Substitutions in an antibody Fv against a GDSL-like lipase/acylhydrolase family protein from Vagococcus fluvialis

Target, GDSL-like lipase/acylhydrolase family protein (the sequence may be one domain of it): MNLIIDYLRLNNPNADIILCSPIYSSRENRLPTEMEEFISDLEKLSEKKNLYFVDMYNDLEINESSANFLLYDGLHPNNFGMEIIGNKIKESIDEVRRMKILDRKLVELENIN
Starting antibody Fv, heavy chain (HC) then light chain (LC): VH: QVQLVQSGAEVKKPGSSVKVSCKASGGSISNLLISWVRQAPGQGLEWMGWIIPLFDIINYAQKFQGRVIITADESSNTAYMELNSLKSEDTAVYYCAKMEIQLEDEYRGQTVLSIDIWGQGTMVTVSS VL: DIVLTQTPLSLPVSLGDQASISCRSSQSRPPIRGRIYIHWYLQKPGQSPKLLIYKDSNLASGVPDRFSGSGSGTDFTLKISRVEAEDLGVYFCSQGYPGPDITFGAGTKLELK

Here is the predicted structure of the unmutated complex.
């Protein structure tokens, strides 16, 4: 993961990078405690590398109570699951853009003072 | 140094409105990020919203959306907070405050906000 | 929404004591950002709050070095190495970003035994 991030930045120094966690899965080889540890490690990486982070596991409507309606085999999204994922990605991109605009205005304001 | 001086205490009836003023000195209100925070008697601090007059950018706390109007007037160097449809639980000291902008990350231009300078507060009492 | 929980709510001390005040965040980060930063304010009786510490551990101008701040993730601490009379009052932790969420802890009253 670090090598991929470093390569992307070397070739795209002004690009914003959003690191996304995996989505929920009801399969037995996806234990919640192991997933939360992995997600925590991804969050720490995002802090270390100054990336944006989206928790697609905890902050998405695909969860234990909805998986039977949104995952056709407990892992792969159906059409409704795909729409939820797509909407979350779009919302995340829109939020990053909004925050960057506001951050730029605040930096401009600080430079005036 | 920027200083913030607020209007005097007010006593209001339920259902009415109050407009608190916050006059800046030592700098232009247009160049400031001004926040409004209230404190009910014996209670903690509750953020209401902020304004950047230069860019006409206003951000309201969700709890107060639709009831609070934050404005600024460059000619009088004064910010205002108007709270409508007052209830007894709106009895509080209302503060205006100058926000300080901190850089979180120089590479991404991310900012963090803290409060640097507080006005003296304005007591608003809502009673029947 | 980020909720800040302070403990204790009341902290009786004798002058010269060490004091420690905790602030726990409901989330380790604001939405889509890398991490949370905590600020600390002191409100003395009859006065407006005053900034003591910003971004976890930075002392505001004029704040004595007996104050220190630390923490990471969800757990943050304010320490006073030797309490003096002018340190009495209510301590608030806070977080703030350019987005709509500026939040405060409920406060910790530092008072004489």
């Amino acid at each position: 993961m670090n090598l991929i991030i470093d390569y992307l930045r070397l070739n795209n120094p002004n690009a914003d990078i959003i690191l996304c966690s995996p989505i929920y899965s009801s399969r037995e080889n996806r234990l919640p405690t192991e997933m939360e540890e992995f997600i925590s490690d991804l969050e720490k990486l995002s802090e270390k590398k100054n990336l944006y982070f989206v928790d697609m596991y905890n902050d998405l409507e695909i969860n234990e109570s909805s998986a039977n309606f949104l995952l056709y085999d407990g892992l792969h999204p159906n059409n409704f699951g795909m729409e939820i994922i797509g909407n979350k990605i779009k919302e995340s991109i829109d939020e990053v853009r909004r925050m960057k605009i506001l951050d730029r205005k605040l930096v401009e304001l600080e430079n005036i003072n | 140094q920027v200083q913030l001086v607020q209007s005097g205490a007010e006593v209001k009836k339920p259902g009415s409105s109050v407009k608190v003023s916050c006059k800046a000195s030592g700098g232009s209100i247009s160049n400031l990020l001004i926040s409004w925070v209230r404190q009910a008697p014996g209670q903690g601090l509750e953020w209401m919203g902020w304004i950047i007059p230069l860019f006409d950018i206003i951000n309201y706390a969700q709890k107060f959306q639709g009831r609070v109007i934050i404005t600024a007037d460059e000619s009088s160097n004064t910010a205002y907070m108007e709270l409508n449809s007052l209830k007894s639980e709106d009895t509080a000291v209302y503060y205006c405050a100058k926000m300080e902008i901190q850089l979180e990350d120089e590479y991404r231009g991310q900012t963090v906000l803290s409060i640097d300078i507080w006005g003296q507060g304005t007591m608003v009492t809502v009673s029947s | 929404d980020i909720v800040l929980t302070q403990t204790p709510l009341s902290l009786p001390v004798s002058l010269g004591d060490q004091a420690s005040i905790s602030c726990r965040s409901s989330q380790s980060r604001p939405p889509i950002r890398g991490r949370i930063y905590i600020h600390w304010y002191l409100q003395k009786p009859g006065q407006s709050p005053k900034l003591l510490i910003y971004k976890d551990s930075n002392l505001a101008s004029g704040v004595p070095d007996r104050f220190s701040g630390s923490g990471s993730g969800t757990d943050f601490t304010l320490k006073i190495s030797r309490v003096e009379a002018e340190d009495l009052g209510v301590y608030f932790c806070s977080q703030g970003y350019p987005g709509p969420d500026i939040t405060f802890g409920a406060g910790t009253k530092l008072e004489l035994k």

The site is built mostly from a long helix near the target's C-terminus. Leu102, Leu106 and Leu109 give it a greasy stripe, with charged Asp103, Lys105, Glu108 and Glu110 around them. Beside it lie a short strand, Tyr52 to Val54, and several acidic residues, including Glu43, Glu47, Asp55, Asp59, Glu91 and Glu95. Residues are numbered sequentially along each chain, so these are not standard antibody numbers.

In the starting model, the heavy chain covered the leucine stripe. HC Trp50, Ile52, Phe55 and Ile57 in CDR-H2 packed there, along with Ile101 and Thr111 in CDR-H3. The light chain reached toward the strand and the neighboring helix, with LC Ile32 against Tyr52, Glu95 and Val96. None of these antibodies was made or tested: the structures and the binding outcomes alike are computed. The incumbent below is the best design so far, beginning with the starting antibody.

The opening candidate carried one CDR-H3 substitution, HC T111V. It was a poorer predicted binder than the incumbent, which stayed in place. Thr111 had hydrogen-bonded to the target's Asp103 through both its backbone and its side chain, while also packing on Leu106. Valine is about the same size but has no hydroxyl, so losing the polar contact with Asp103 is a likely reason. The model did not place Val111 reliably, so its new contacts can't be read.

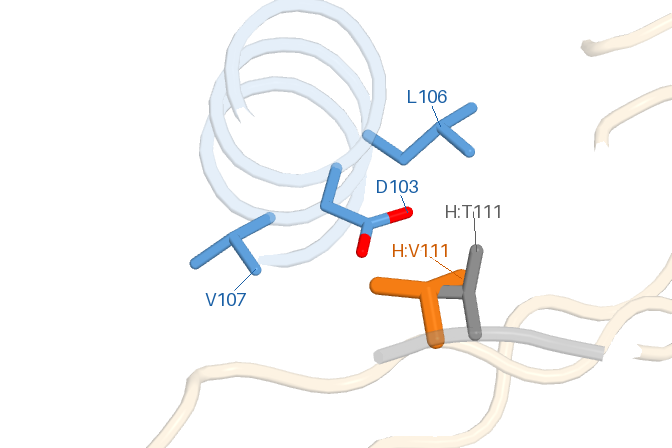
HC T111V with the target's Asp103, Leu106 and Val107; the old side chain is gray, the new one orange and the target's residues blue. Throughout, dashed lines are the polar contacts of just the one model drawn; some don't hold up in repeat predictions, and the text doesn't count them.

Another candidate changed three CDR-H2 residues together: HC W50I, I52Y and I57F. Its predicted affinity was far lower, and the incumbent was kept. Before the change, Trp50 packed on the target's Leu102, Ile52 on Leu109, and Ile57 on Leu102 and Lys105. Afterward, none of the three replacements had a dependable modelled position. Together they altered the size and shape of a closely packed nonpolar surface, which may be why the fit suffered. The test doesn't show which substitution did the damage, or whether all three did.

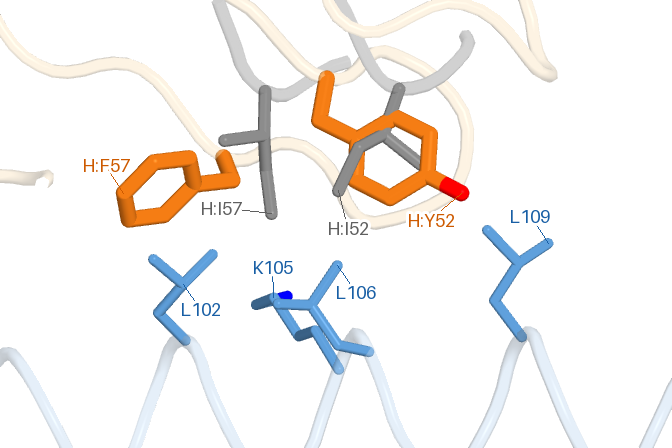
HC I52Y and I57F with the target's Leu102, Lys105, Leu106 and Leu109.

On the light chain, a candidate carried LC P30R in CDR-L1. Predicted affinity was higher, so P30R was carried forward in the new incumbent. Pro30 had made no steady contact with the target. Arg30 came only marginally close to the target's Asp59 and Lys88, so direct contact doesn't account for the gain. A positive charge near so many acidic residues is a reasonable, unproven explanation. Other contacts shifted too: HC Leu113 now packed on Leu106 and HC Thr111 on Asp103, while LC Arg33 lost its salt bridge with Asp103.

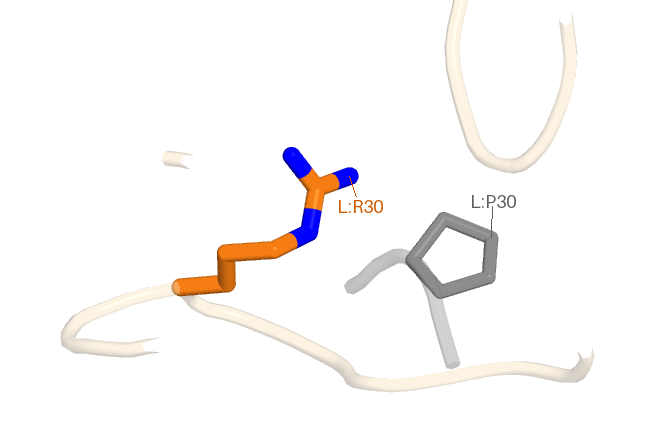
LC P30R, with the old binder laid onto the new pose; no target residue is close enough to be drawn.

The neighborhood of the strand was probed with LC I32F, also in CDR-L1. The modelled interaction was about as strong as the incumbent's, which stayed. Ile32 had packed on the target's Ile18, Tyr52, Val54, Glu95 and Val96. With phenylalanine, the contact listed at this position was a hydrogen bond between its backbone and that of Phe53. LC Arg35 gained packing on Glu47, but HC Arg108 lost contacts with Asn50, Tyr52 and Lys100. Phenylalanine is nonpolar like isoleucine but bulkier, so the gains and losses may simply have balanced.

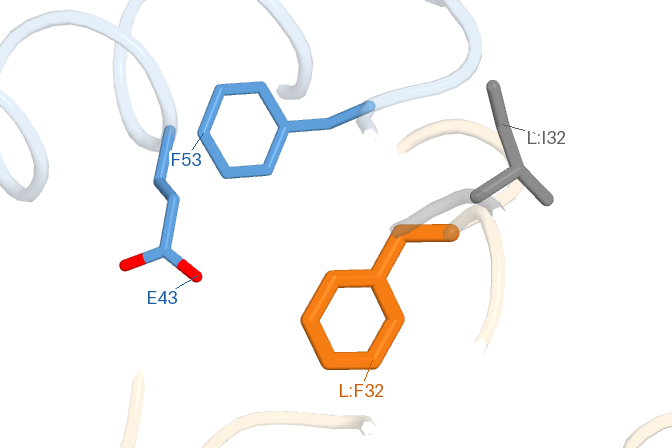
LC I32F, with the old binder laid onto the new pose, and the target's Glu43 and Phe53.

HC I52R put a charged side chain in the middle of CDR-H2. This was a far poorer predicted binder, and the incumbent did not change. Ile52 had packed on the target's Leu109, a nonpolar partner for a nonpolar side chain. Arginine is larger and charged, which probably suits that greasy spot badly, even with Glu110 in the area. No trustworthy placement emerged for Arg52, so the model doesn't show where it would go.

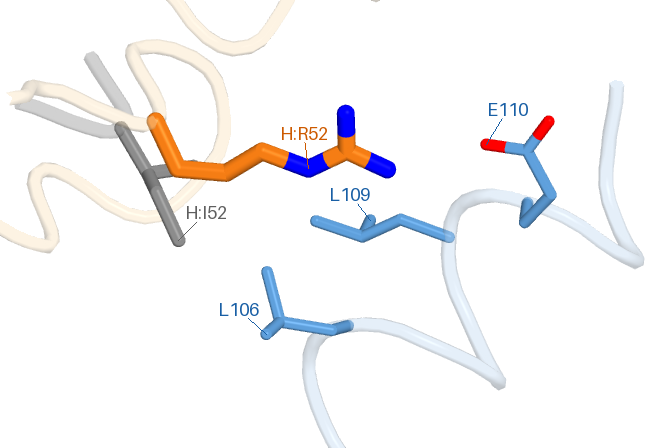
HC I52R with the target's Leu106, Leu109 and Glu110.

A gentler change in the same loop was HC W50M. Predicted affinity was essentially unchanged, and the incumbent remained. Trp50 packed on the target's Leu102, and so did Met50. Both side chains are large and mostly nonpolar, which may be enough for this contact. Elsewhere, HC Glu100 no longer sat close to the like-charged Glu110, and HC Arg108 lost its packing on Tyr52.

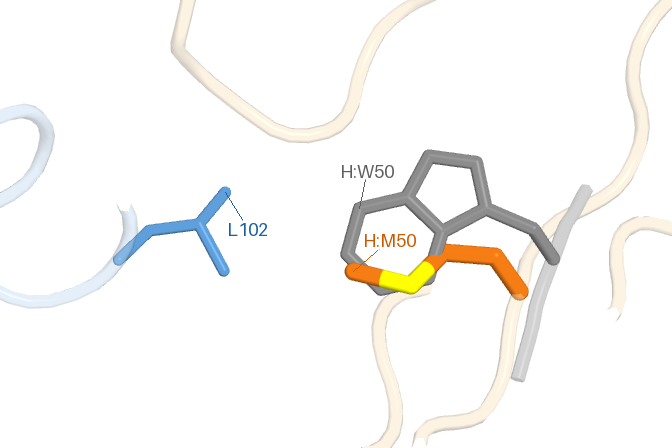
HC W50M with the target's Leu102.

Back in CDR-L1, LC P31V was tried. The prediction put it level with the incumbent, so the substitution was not carried forward. Pro31 had packed on the target's Glu91 and Glu95 and made a backbone hydrogen bond to Ser92. Val31 instead packed on Tyr52, Val54, Ser92 and Glu95. LC Arg33 regained a salt bridge with Asp103, but HC Arg108 lost its contacts with Asn50 and Tyr52. One small nonpolar side chain seems to have replaced another at little net cost.

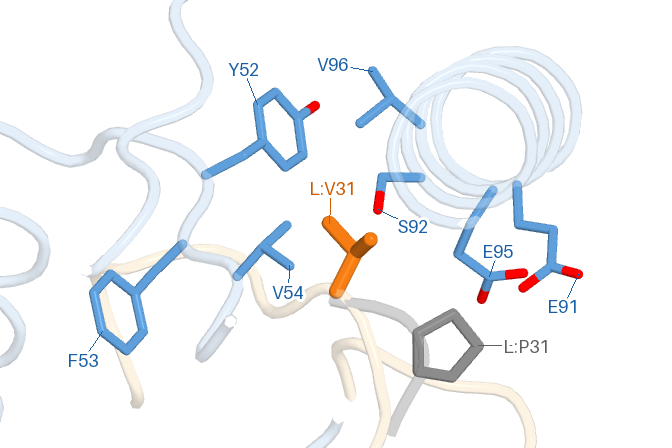
LC P31V with the target's Tyr52, Phe53, Val54, Glu91, Ser92, Glu95 and Val96.

HC F55I swapped an aromatic side chain in CDR-H2 for a smaller aliphatic one. It is expected to reduce affinity by a large margin, and the incumbent stood. Phe55 had packed on the target's Lys105, Glu108 and Leu109, covering both a leucine and the carbon chains of charged residues. Isoleucine has less surface and no ring, a plausible reason for the drop. Its own position was not modelled reliably, so the exact loss is unclear.

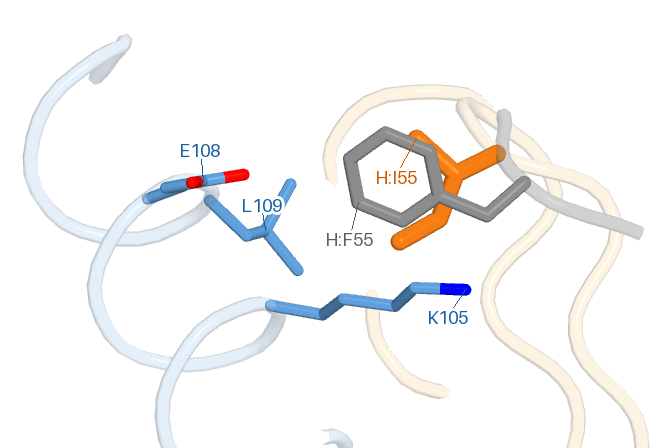
HC F55I with the target's Lys105, Glu108 and Leu109.

In CDR-H3, the candidate was HC L113V. The modelled interaction got weaker, and the incumbent was retained. Leu113 had packed on the target's Leu106, whereas the shorter Val113 made no steady contact. That lost nonpolar contact may explain the result, but the whole pose also shifted. LC Arg29 picked up contacts with Glu43 and Phe53, while LC Pro31 lost its contacts with Ser92 and Glu95.

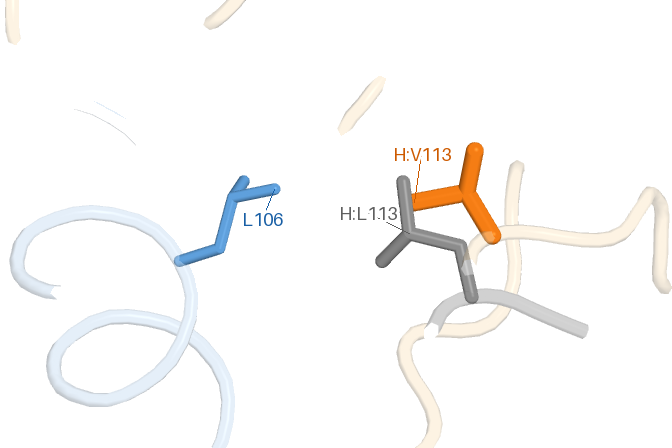
HC L113V with the target's Leu106.

A combined candidate carried HC E106K, HC T111V and LC I32V. Its predicted affinity was about the same as the incumbent's, so none of the three was carried forward. HC residue 106 had no steady target contact before or after. Val111 kept its packing on the target's Asp103 and Leu106 but lost both hydrogen bonds to Asp103. Val32 still packed on Tyr52, Val54 and Glu95, swapped Ile18 and Val96 for Ser92, and remained a nonpolar side chain in the same area. HC Arg108 gained a salt bridge with Asp16. Something in the set may have offset the lost hydrogen bonds, but the combination doesn't reveal what.

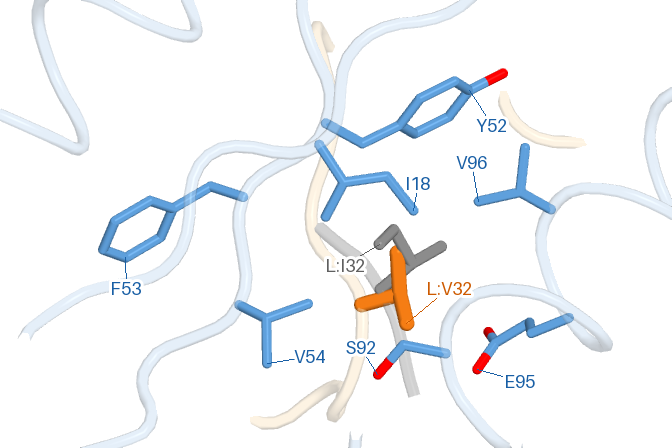
LC I32V with the target's Ile18, Tyr52, Phe53, Val54, Ser92, Glu95 and Val96.

HC L33Y changed a CDR-H1 residue at the edge of the leucine stripe. Predicted affinity fell far below the incumbent's, which was kept. Leu33 had only light contact with the target's Leu106 and Leu109, so lost contact alone explains little. Tyrosine is bulkier and carries a polar hydroxyl, and may not fit the space there. The model gave no reliable position for Tyr33, leaving this as a guess.

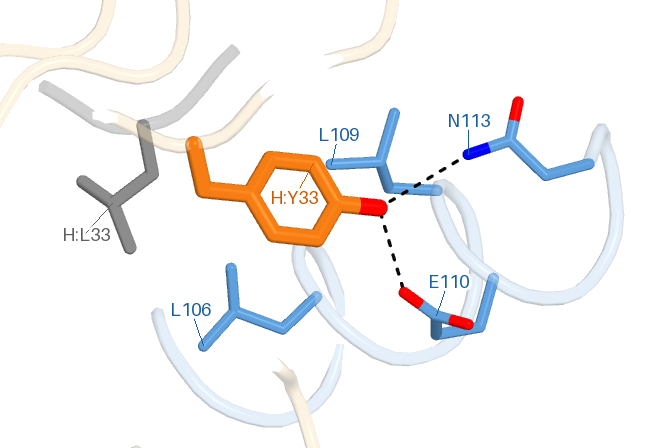
HC L33Y with the target's Leu106, Leu109, Glu110 and Asn113.

HC T111V came up again by itself, this time on an incumbent that already had LC Arg30. It was once more a poorer predicted binder, and the incumbent stayed. Here the new side chain could be placed: Val111 still packed on the target's Asp103 and Leu106, but both hydrogen bonds to Asp103 were gone. With the packing preserved, the missing hydrogen bonds are the likeliest cause. LC Pro31 also lost its backbone hydrogen bond to Ser92, so they may not be the whole story.

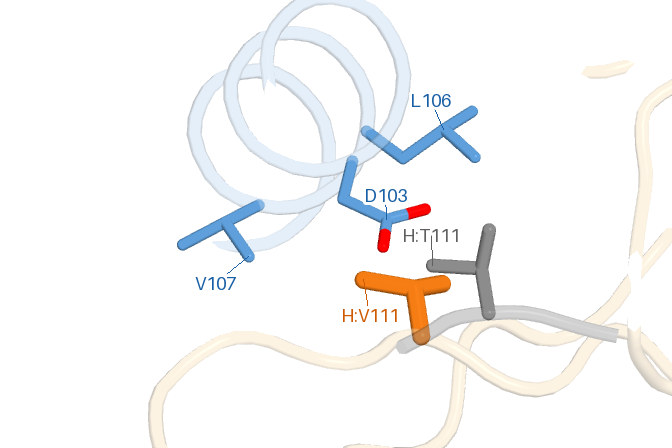
HC T111V with the target's Asp103, Leu106 and Val107.

A different set of three joined HC Q110R, LC I32V and LC G99S. This candidate is expected to enhance affinity, and all three substitutions entered the new incumbent. Gln110 had hydrogen-bonded to the target's Asn50. Arg110 kept that bond, added one to the backbone of Asn50, packed on Asn50 and Tyr52, and formed a salt bridge with Asp16, despite sitting near the like-charged Arg9. Val32 kept packing on Tyr52, Glu95 and Val96, and Ser99 lost a marginal touch on Met99. HC Arg108 moved to Pro13, Asn14 and Ala15. Arginine's length and charge could account for the new contacts at 110, but the gain belongs to the set, since no candidate isolated its members.

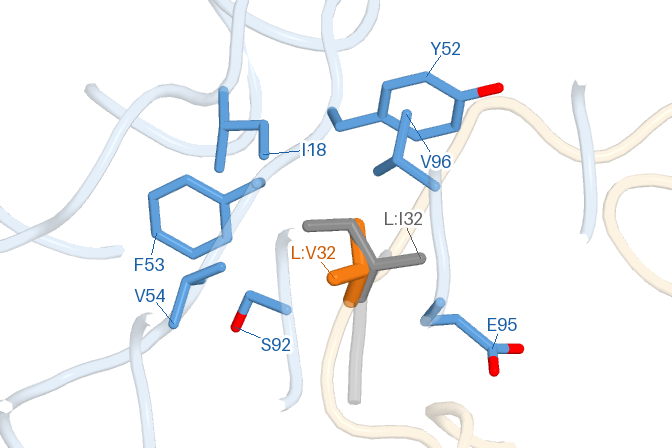
LC I32V with the target's Ile18, Tyr52, Phe53, Val54, Ser92, Glu95 and Val96.

Three CDR-H3 substitutions then went in together: HC R108K, T111S and L113M. The result was a poorer predicted binder, and the incumbent was unchanged. Arg108 had hydrogen-bonded to the backbone of the target's Pro13 and packed on Asn14, Ala15 and Asp16; Lys108 made no steady contact. Ser111 kept its packing on Leu106 but lost both hydrogen bonds to Asp103, even though serine also has a hydroxyl. Met113 still packed on Leu106. The lost polar contacts at 108 and 111 may both matter, but their shares can't be separated.

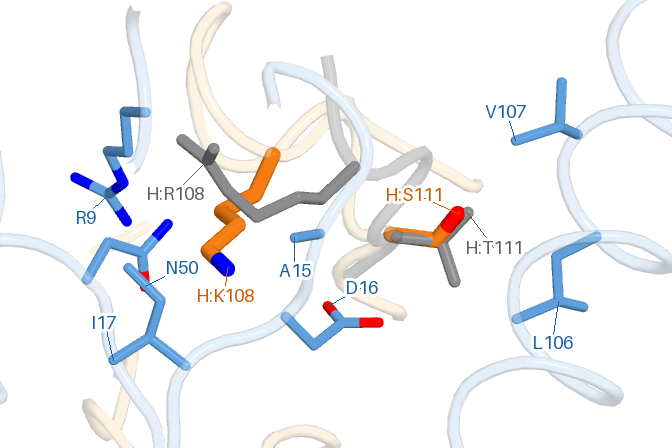
HC R108K and T111S with the target's Arg9, Ala15, Asp16, Ile17, Asn50, Leu106 and Val107.

LC G34V filled a glycine position in CDR-L1. It was a better predicted binder, and G34V joined the incumbent. Gly34 had only brushed the target's Leu51 and Tyr52, while Val34 packed on Tyr52. Glycine has no side chain to offer, so the added nonpolar surface is a sensible explanation. The gain came even though HC Arg110 lost its salt bridge with Asp16.

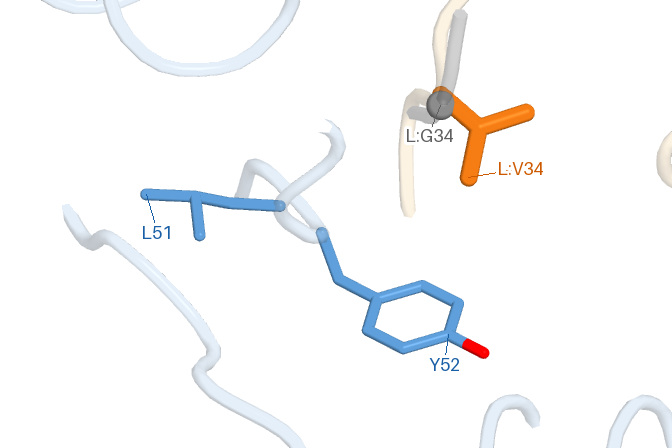
LC G34V with the target's Leu51 and Tyr52.

That candidate is the best design overall, with much higher predicted affinity than the starting antibody. It carries HC Q110R and LC P30R, I32V, G34V and G99S. In its model, LC Arg30 forms a salt bridge with the target's Glu95, and LC Arg33 forms salt bridges with Glu43, Asp55 and Asp59. HC Arg110 still holds Asn50.

Best design, heavy chain then light chain: VH: QVQLVQSGAEVKKPGSSVKVSCKASGGSISNLLISWVRQAPGQGLEWMGWIIPLFDIINYAQKFQGRVIITADESSNTAYMELNSLKSEDTAVYYCAKMEIQLEDEYRGRTVLSIDIWGQGTMVTVSS VL: DIVLTQTPLSLPVSLGDQASISCRSSQSRRPVRVRIYIHWYLQKPGQSPKLLIYKDSNLASGVPDRFSGSGSGTDFTLKISRVEAEDLGVYFCSQGYPSPDITFGAGTKLELK

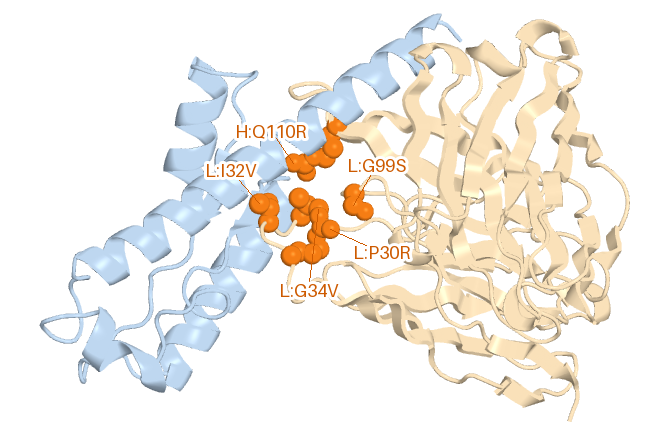
The whole final complex, with the target pale blue, the binder pale orange and the side chains that differ from the start shown as orange spheres.

What does this target want from a binder? The predictions favor a nonpolar heavy-chain surface over Leu102, Leu106 and Leu109. At HC 55 they favor phenylalanine over isoleucine, and at HC 52 isoleucine over arginine. HC 50 accepts tryptophan or methionine. Tyrosine at HC 33 is best avoided. Isoleucine at 50, tyrosine at 52 and phenylalanine at 57 were seen only together, in a candidate that fared very badly, so each remains in doubt.

In CDR-H3, threonine at 111 is favored for its hydrogen bonds to Asp103. Valine there was worse alone, and only broke even alongside other substitutions; serine was tried only in a losing set. Leucine is preferred to valine at 113, with methionine unresolved. Arginine at 108 and 110 looks useful for reaching the loops around Pro13 to Asp16 and Asn50, though neither was tested alone.

On the light chain, the acidic surroundings appear to suit arginine at 30, and Tyr52 appears to suit valine at 34. Position 31 tolerates proline or valine. Position 32 accepts isoleucine or phenylalanine, and valine there has appeared only in combinations that held level or improved. The effect of serine at 99 is unknown by itself. Overall, the predictions favor keeping the greasy core nonpolar and well filled, keeping the polar hold on Asp103, and placing positive charge near the acidic rim rather than over the leucines.